Scientist: The target is a BMP family ABC transporter substrate-binding protein from Streptomyces.

Target sequence: MAGVIGVLVWLLGSDPAAARPPRPVSHVDTATRACLLTSTDSDPGVARTWAAMRQLAAGGTSSVVVQRYHLPDEADGATYVNTLVQLRCSTIVSTGAGARAAVATTLAAGHPRGVRFAVVADRPVAGATRVDPGSVSAQALAGLIGRRERP

Starting minibinder sequence: QNIEDFSEEDLKEIFKDARKDGNKEDLKKFIKELKKYGPEIEIFYKGKLYKIGNVELYISQLKKLLQ

None of these binders has been made or assayed, so every structure and binding effect here is a prediction.

In the first trial, what does Phe30→Trp do in the binder's second helix?

Colleague: Predicted affinity falls. Phe30 rests against the target's Tyr69, Tyr80 and Thr83, and tryptophan keeps those neighbours while also reaching Leu87. The larger ring may fit this patch less comfortably despite the extra contact. Phenylalanine stays.

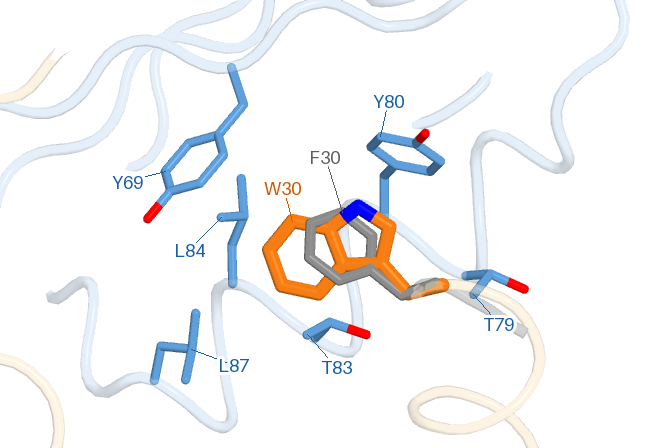
Phe30→Trp, with the old side chain gray, the new one orange, and target residues including Tyr69, Tyr80, Thr83 and Leu87 blue. Dashes in these pictures mark polar contacts in a single prediction; a bond that most other predictions lack is treated as absent in the text.

Scientist: What about Asp17→Glu, in the loop after the binder's first helix?

Colleague: Predicted binding is essentially unchanged. Both acids touch the target's Arg33 and Arg88, with a backbone hydrogen bond to Arg88. The longer glutamate reaches target Thr30 but gives up the salt bridge to Arg33, perhaps an even trade. Asp17 is retained.

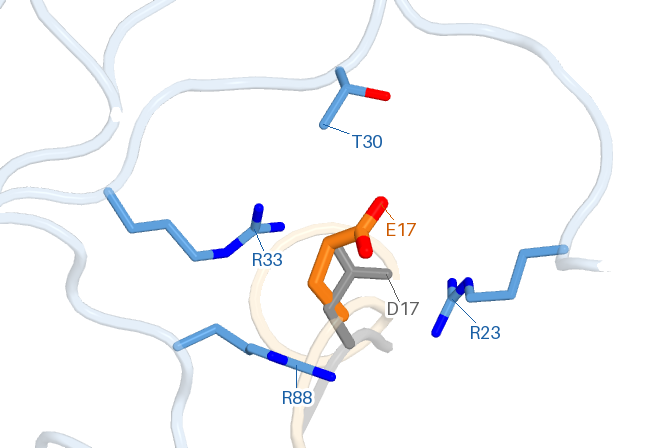
Asp17→Glu beside target Arg23, Thr30, Arg33 and Arg88.

Scientist: How does Asp26→Pro fare in the binder's second helix?

Colleague: It underperforms in silico and is dropped. Aspartate touches and hydrogen-bonds to the target's Thr79 and Asn82. Proline still meets Asn82 and gains a backbone hydrogen bond to target Thr83, while binder Leu27 settles against target Gln86. These probably cannot replace the carboxylate's hydrogen bonds, and proline may also strain the helix.

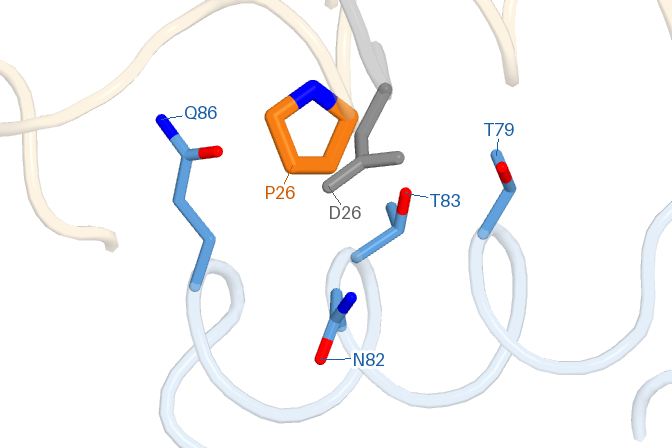
Asp26→Pro with target Thr79, Asn82, Thr83 and Gln86.

Scientist: And Arg19→Tyr, in the loop between those binder helices?

Colleague: Predicted affinity stays about level, so Arg19 remains. That residue lies against the target's Gln86 and Arg88 and shares a main-chain hydrogen bond with Gln86. Tyrosine holds no lasting contact, and binder Asp17 no longer rests against target Arg33. Removing a positive charge near Arg88 may offset those losses.

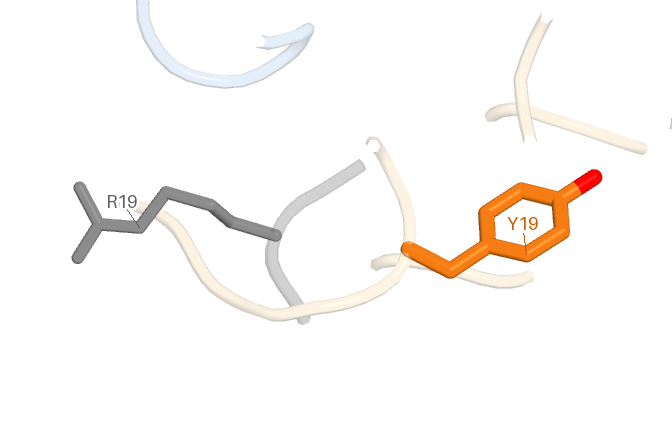
Arg19→Tyr, with the old binder overlaid on the new pose and no target residue near enough to show.

Scientist: What happens with Tyr58→Ser in the binder's third helix?

Colleague: Predicted affinity falls sharply, and the mutation is discarded. Tyrosine touches and hydrogen-bonds to target Tyr69, whereas serine has no stable partner. The binder shifts, and its Asp17 and Arg19 lose backbone hydrogen bonds to the target. A new salt bridge from binder Asp21 to target Arg88 and a hydrogen bond from binder Asp26 to target Gln86 do not compensate. The large ring may help keep the binder in its binding arrangement.

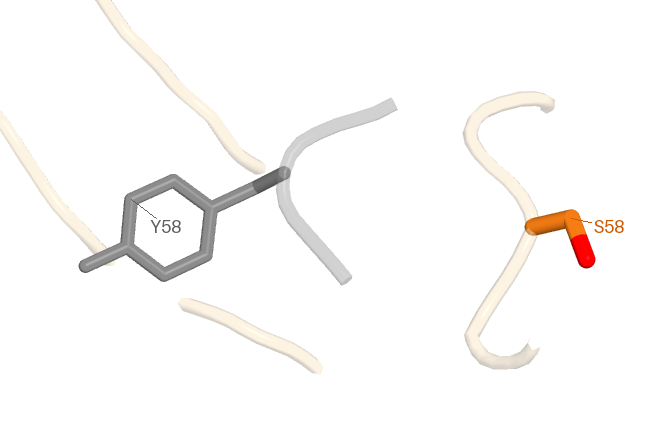
Tyr58→Ser, with the old binder superimposed on the new pose and no target residue within drawing range.

Scientist: What does Gly22→Tyr do, in the loop before the binder's second helix?

Colleague: It makes little difference to predicted binding. Glycine only grazes target Gln86, while tyrosine lies against both Val85 and Gln86. The added surface may be balanced by the loss of glycine's backbone freedom. The parent sequence keeps Gly22.

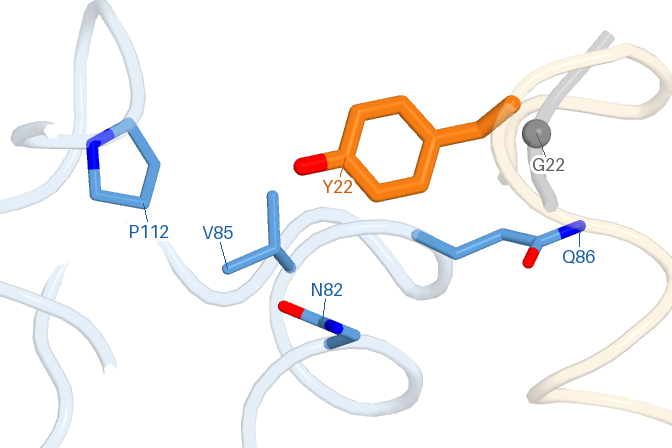
Gly22→Tyr near target Asn82, Val85, Gln86 and Pro112.

Scientist: How about Glu33→Ser in the binder's second helix?

Colleague: Predicted affinity rises, and this becomes the parent sequence. Glutamate sits against the target's Ala75 and Tyr80. Serine keeps the Tyr80 contact and adds a hydrogen bond to it, although binder Lys29 loses its salt bridge to target Asp76. A small, neutral hydroxyl seems to suit this spot better than a long acid close to Asp76.

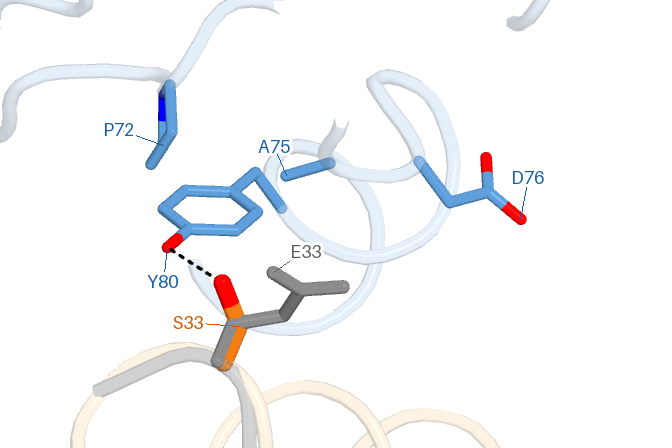
Glu33→Ser among target Pro72, Ala75, Asp76 and Tyr80.

Scientist: With Ser33 in place, what comes of Tyr45→His in the binder's first strand?

Colleague: Predicted binding is about the same. Either ring leans on target Val65, which suggests that the smaller, more polar histidine covers enough of that side chain. Tyr45 is kept.

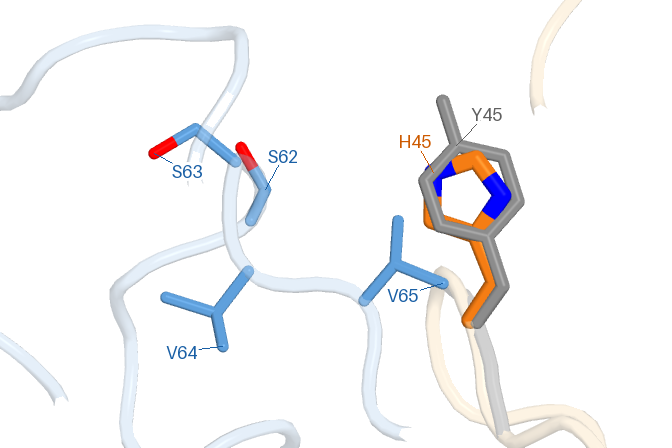
Tyr45→His alongside target Ser62, Ser63, Val64 and Val65.

Scientist: And Phe15→Gln in the binder's first helix?

Colleague: That variant is expected to be a weaker binder and is set aside. Phenylalanine meets the target's Leu87, but glutamine makes no persistent contact. A polar amide is probably a poor substitute for a hydrophobic side chain here, whether against the target or within the binder.

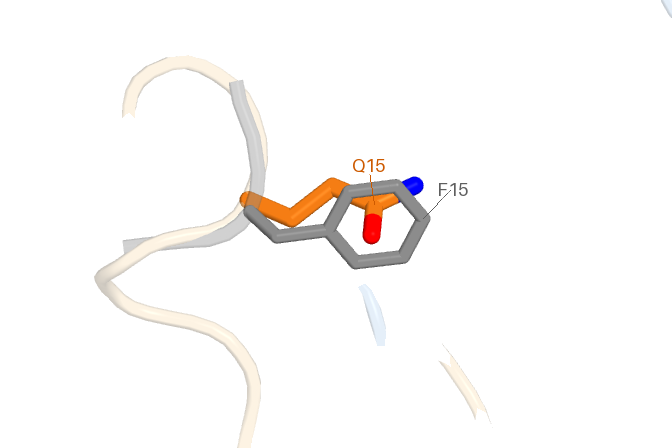
Phe15→Gln, with the old binder laid over the new pose and no target residue close enough to appear.

Scientist: What is the effect of Leu27→Ala in the binder's second helix?

Colleague: Predicted binding is reduced, so leucine stays. Both residues only brush the target's Thr83 and Gln86, so their direct contacts explain little. Binder Asp17 does lose its packing against target Arg33, and leucine's bulk may support the fold that positions that loop.

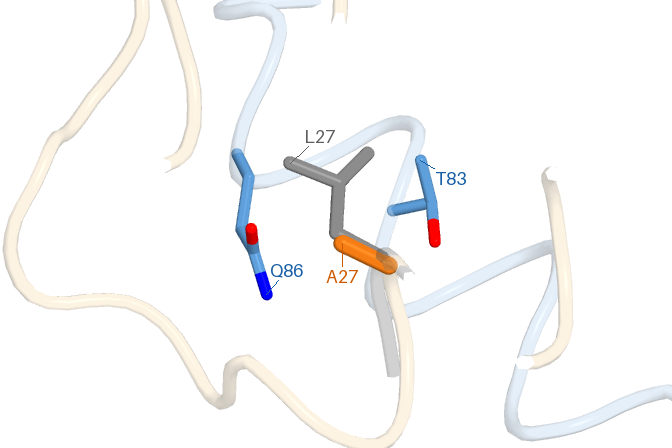
Leu27→Ala facing target Thr83 and Gln86.

Scientist: What about the charge reversal Glu40→Lys, just before the binder's first strand?

Colleague: Predicted affinity hardly moves. Both residues touch target His70 and form a main-chain hydrogen bond with it, which needs no particular charge. Binder Glu42 loses its salt bridge to target Arg68 with no evident net cost. Glu40 remains in the parent sequence.

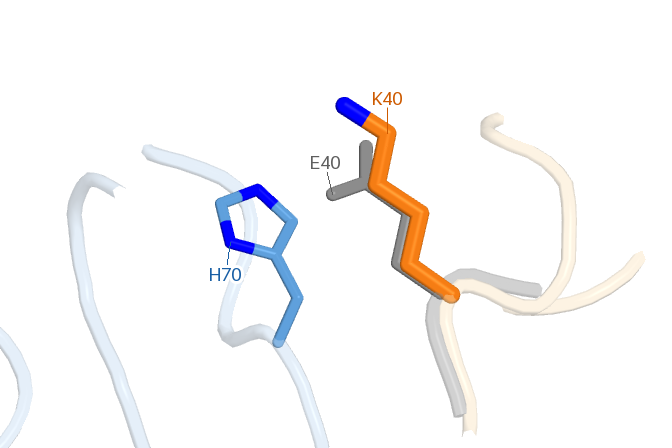
Glu40→Lys next to target His70.

Scientist: How does the trial of Tyr58→Arg in the binder's third helix turn out?

Colleague: It underperforms badly in silico and is not kept. Arginine replaces neither tyrosine's packing nor its hydrogen bond with target Tyr69. The pose moves, with binder Tyr45 gaining a hydrogen bond to target Ser63 and binder Asp17 losing its packing against target Arg33. A long, charged chain apparently cannot stand in for the ring.

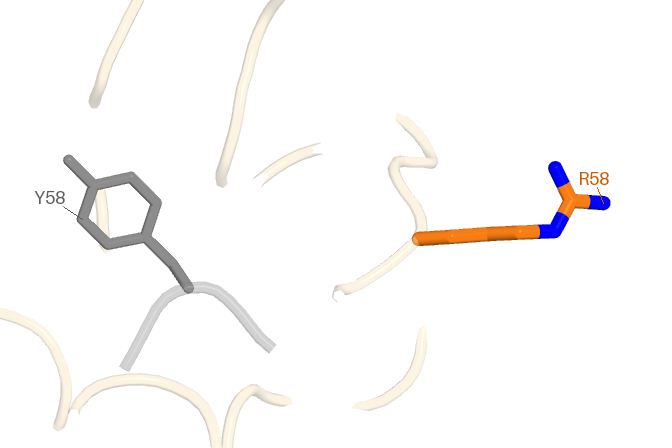
Tyr58→Arg, with the old binder aligned to the new pose and no target residue near enough to draw.

Scientist: And Glu13→Tyr in the binder's first helix?

Colleague: Predicted binding is effectively unchanged, and Glu13 stays. In the parent sequence, glutamate only skims target Arg33, while the tyrosine variant makes a backbone hydrogen bond to it. The ring itself appears to add little.

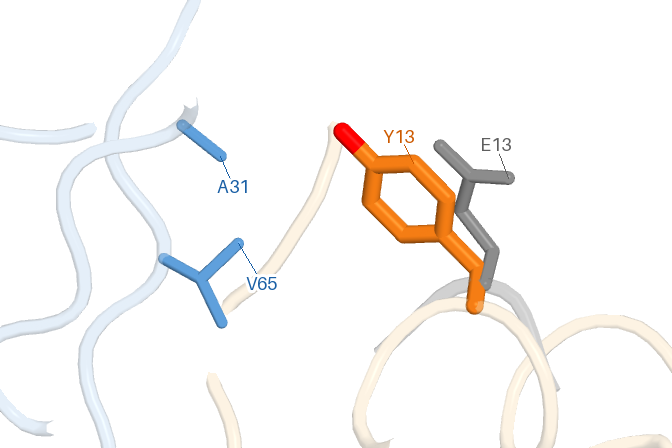
Glu13→Tyr with target Ala31 and Val65.

Scientist: In the same helix, what does Phe15→Leu do?

Colleague: Predicted affinity is similar, so the parent sequence stands. Leucine has only a glancing contact with target Leu87, where phenylalanine sits more closely, and binder Phe44 loses contact with target Trp50. Set beside the glutamine result, this suggests that hydrophobic character matters more here than an aromatic ring.

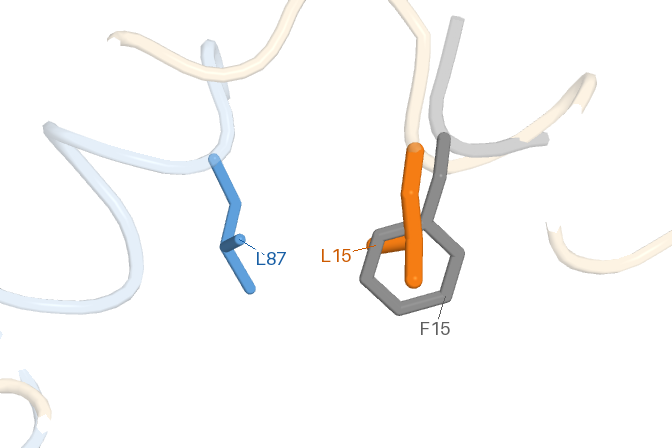
Phe15→Leu opposite target Leu87.

Scientist: What about Phe6→Ile, in the loop near the binder's N-terminus?

Colleague: It outperforms the parent sequence in silico and is carried forward with Ser33. Neither residue has a sustained contact with the target, but Leu49 in the binder's second strand now meets target Trp50. The branched side chain may adjust the binder's internal packing, so any benefit is probably indirect.

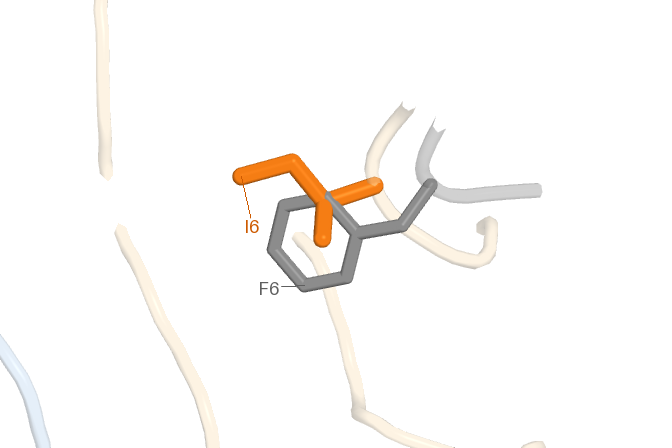
Phe6→Ile, with no target residue close enough to show.

Scientist: On that background, how does Phe30→Gln do in the binder's second helix?

Colleague: Predicted affinity is lower, and Phe30 is retained. Glutamine still touches the target's Tyr80 and Thr83 and adds a hydrogen bond to Thr83, but it loses Tyr69. Elsewhere, contacts form with target Gln86 and Ala75, while binder Ile14 leaves target Val65 and binder Asp17 loses its salt bridge to target Arg33. Together with tryptophan, this points to a patch that prefers a nonpolar ring of phenylalanine's size.

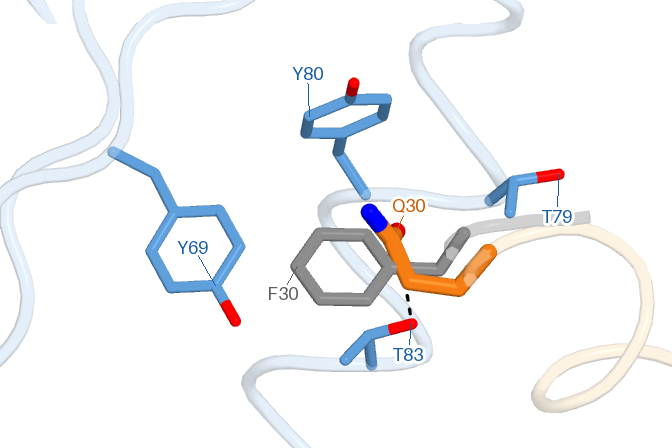
Phe30→Gln amid target Tyr69, Thr79, Tyr80 and Thr83.

Scientist: What does the binder loop mutation Glu40→Lys do now that Ile6 is present?

Colleague: Once more, predicted binding is about unchanged. The contact and main-chain hydrogen bond with target His70 persist, and the salt bridge from binder Glu42 to target Arg68 again disappears. Backbone placement seems to count for more than charge at position 40. Glutamate stays.

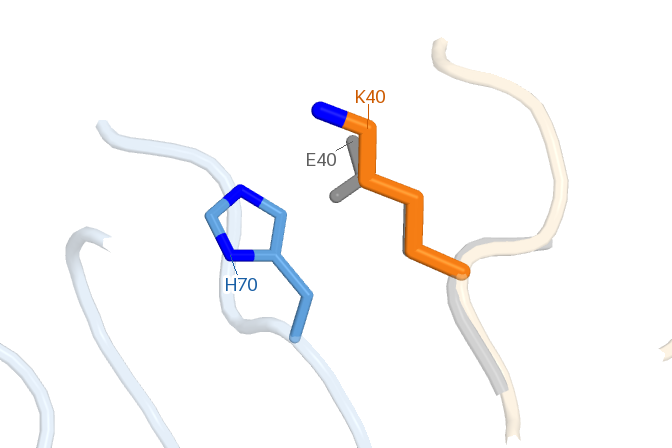
Glu40→Lys shown against target His70.

Scientist: And Tyr58→Gln in the binder's third helix?

Colleague: This is expected to be a much weaker binder, so Tyr58 stays. Glutamine loses tyrosine's contact and hydrogen bond with target Tyr69. Binder Asp17 also loses its packing and salt bridge with target Arg33, and binder Leu49 parts from target Trp50. Such scattered losses suggest a wider structural role that serine, arginine and glutamine all fail to fill.

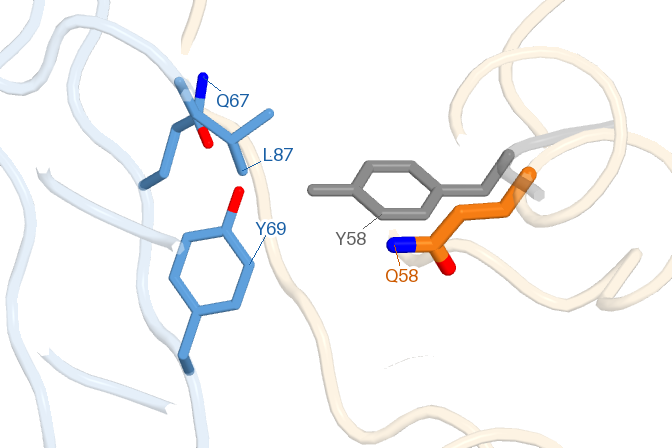
Tyr58→Gln near target Gln67, Tyr69 and Leu87.

Scientist: What happens with Phe15→Met in the binder's first helix?

Colleague: Predicted binding is improved, and the mutation is kept. Methionine touches target Leu87 only lightly compared with phenylalanine. Binder Leu62 also loses Leu87, and binder Tyr58 loses its packing and hydrogen bond with target Tyr69, so the contacts do not explain the gain. A flexible hydrophobic chain may settle better within the binder. The result also suggests that Tyr58 matters for reasons beyond its contact with Tyr69.

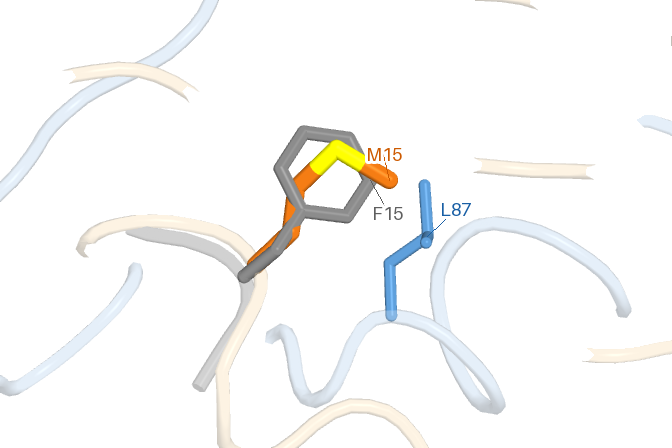
Phe15→Met beside target Leu87.

Scientist: Which design comes out best overall?

Colleague: The one combining Phe6→Ile, Phe15→Met and Glu33→Ser. Its predicted affinity is far higher than that of the starting design, and its interface is modelled with confidence.

Final sequence: QNIEDISEEDLKEIMKDARKDGNKEDLKKFIKSLKKYGPEIEIFYKGKLYKIGNVELYISQLKKLLQ

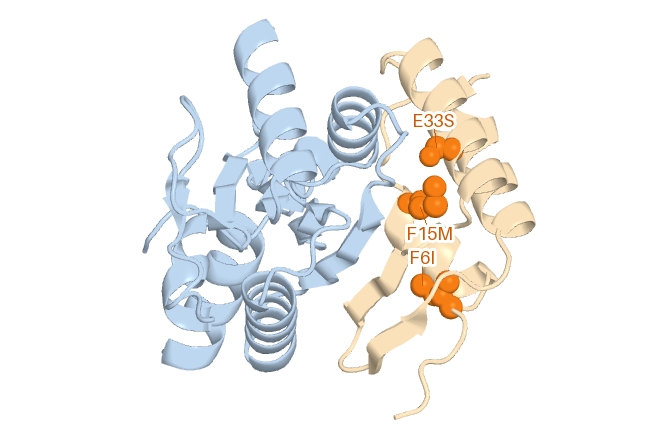
The whole final complex, with the target pale blue, the binder pale orange, and the changed side chains Ile6, Met15 and Ser33 as orange spheres.

Scientist: So what does this target want from a binder?

Colleague: The predictions favor a binder whose Glu40, Glu42 and Phe44 pair through the backbone with the target's His70, Arg68 and Val66. Glu42 also engages the side chains of target Trp50 and Arg68, and Phe44 covers target Arg54, Ala57 and Ala58, though no trial varies either position.

Against the target helix running through Thr79 and Leu87, they favor binder Asp26 for hydrogen bonds, Phe30 for aromatic packing and a small hydroxyl at 33. The binder loop holding Asp17 and Arg19 adds contacts with target Arg33, Gln86 and Arg88. Tyr58, Leu27, Ile6 and a hydrophobic residue at 15, preferably methionine, appear to support this interface from within the binder.

The substitutions tried at binder positions 13, 17, 19, 22, 40 and 45 are roughly neutral, even where they add contacts. The predictions disfavor proline at 26, alanine at 27, tryptophan or glutamine at 30, glutamine at 15 and, most strongly, exchanging Tyr58 for a polar or charged side chain without a ring.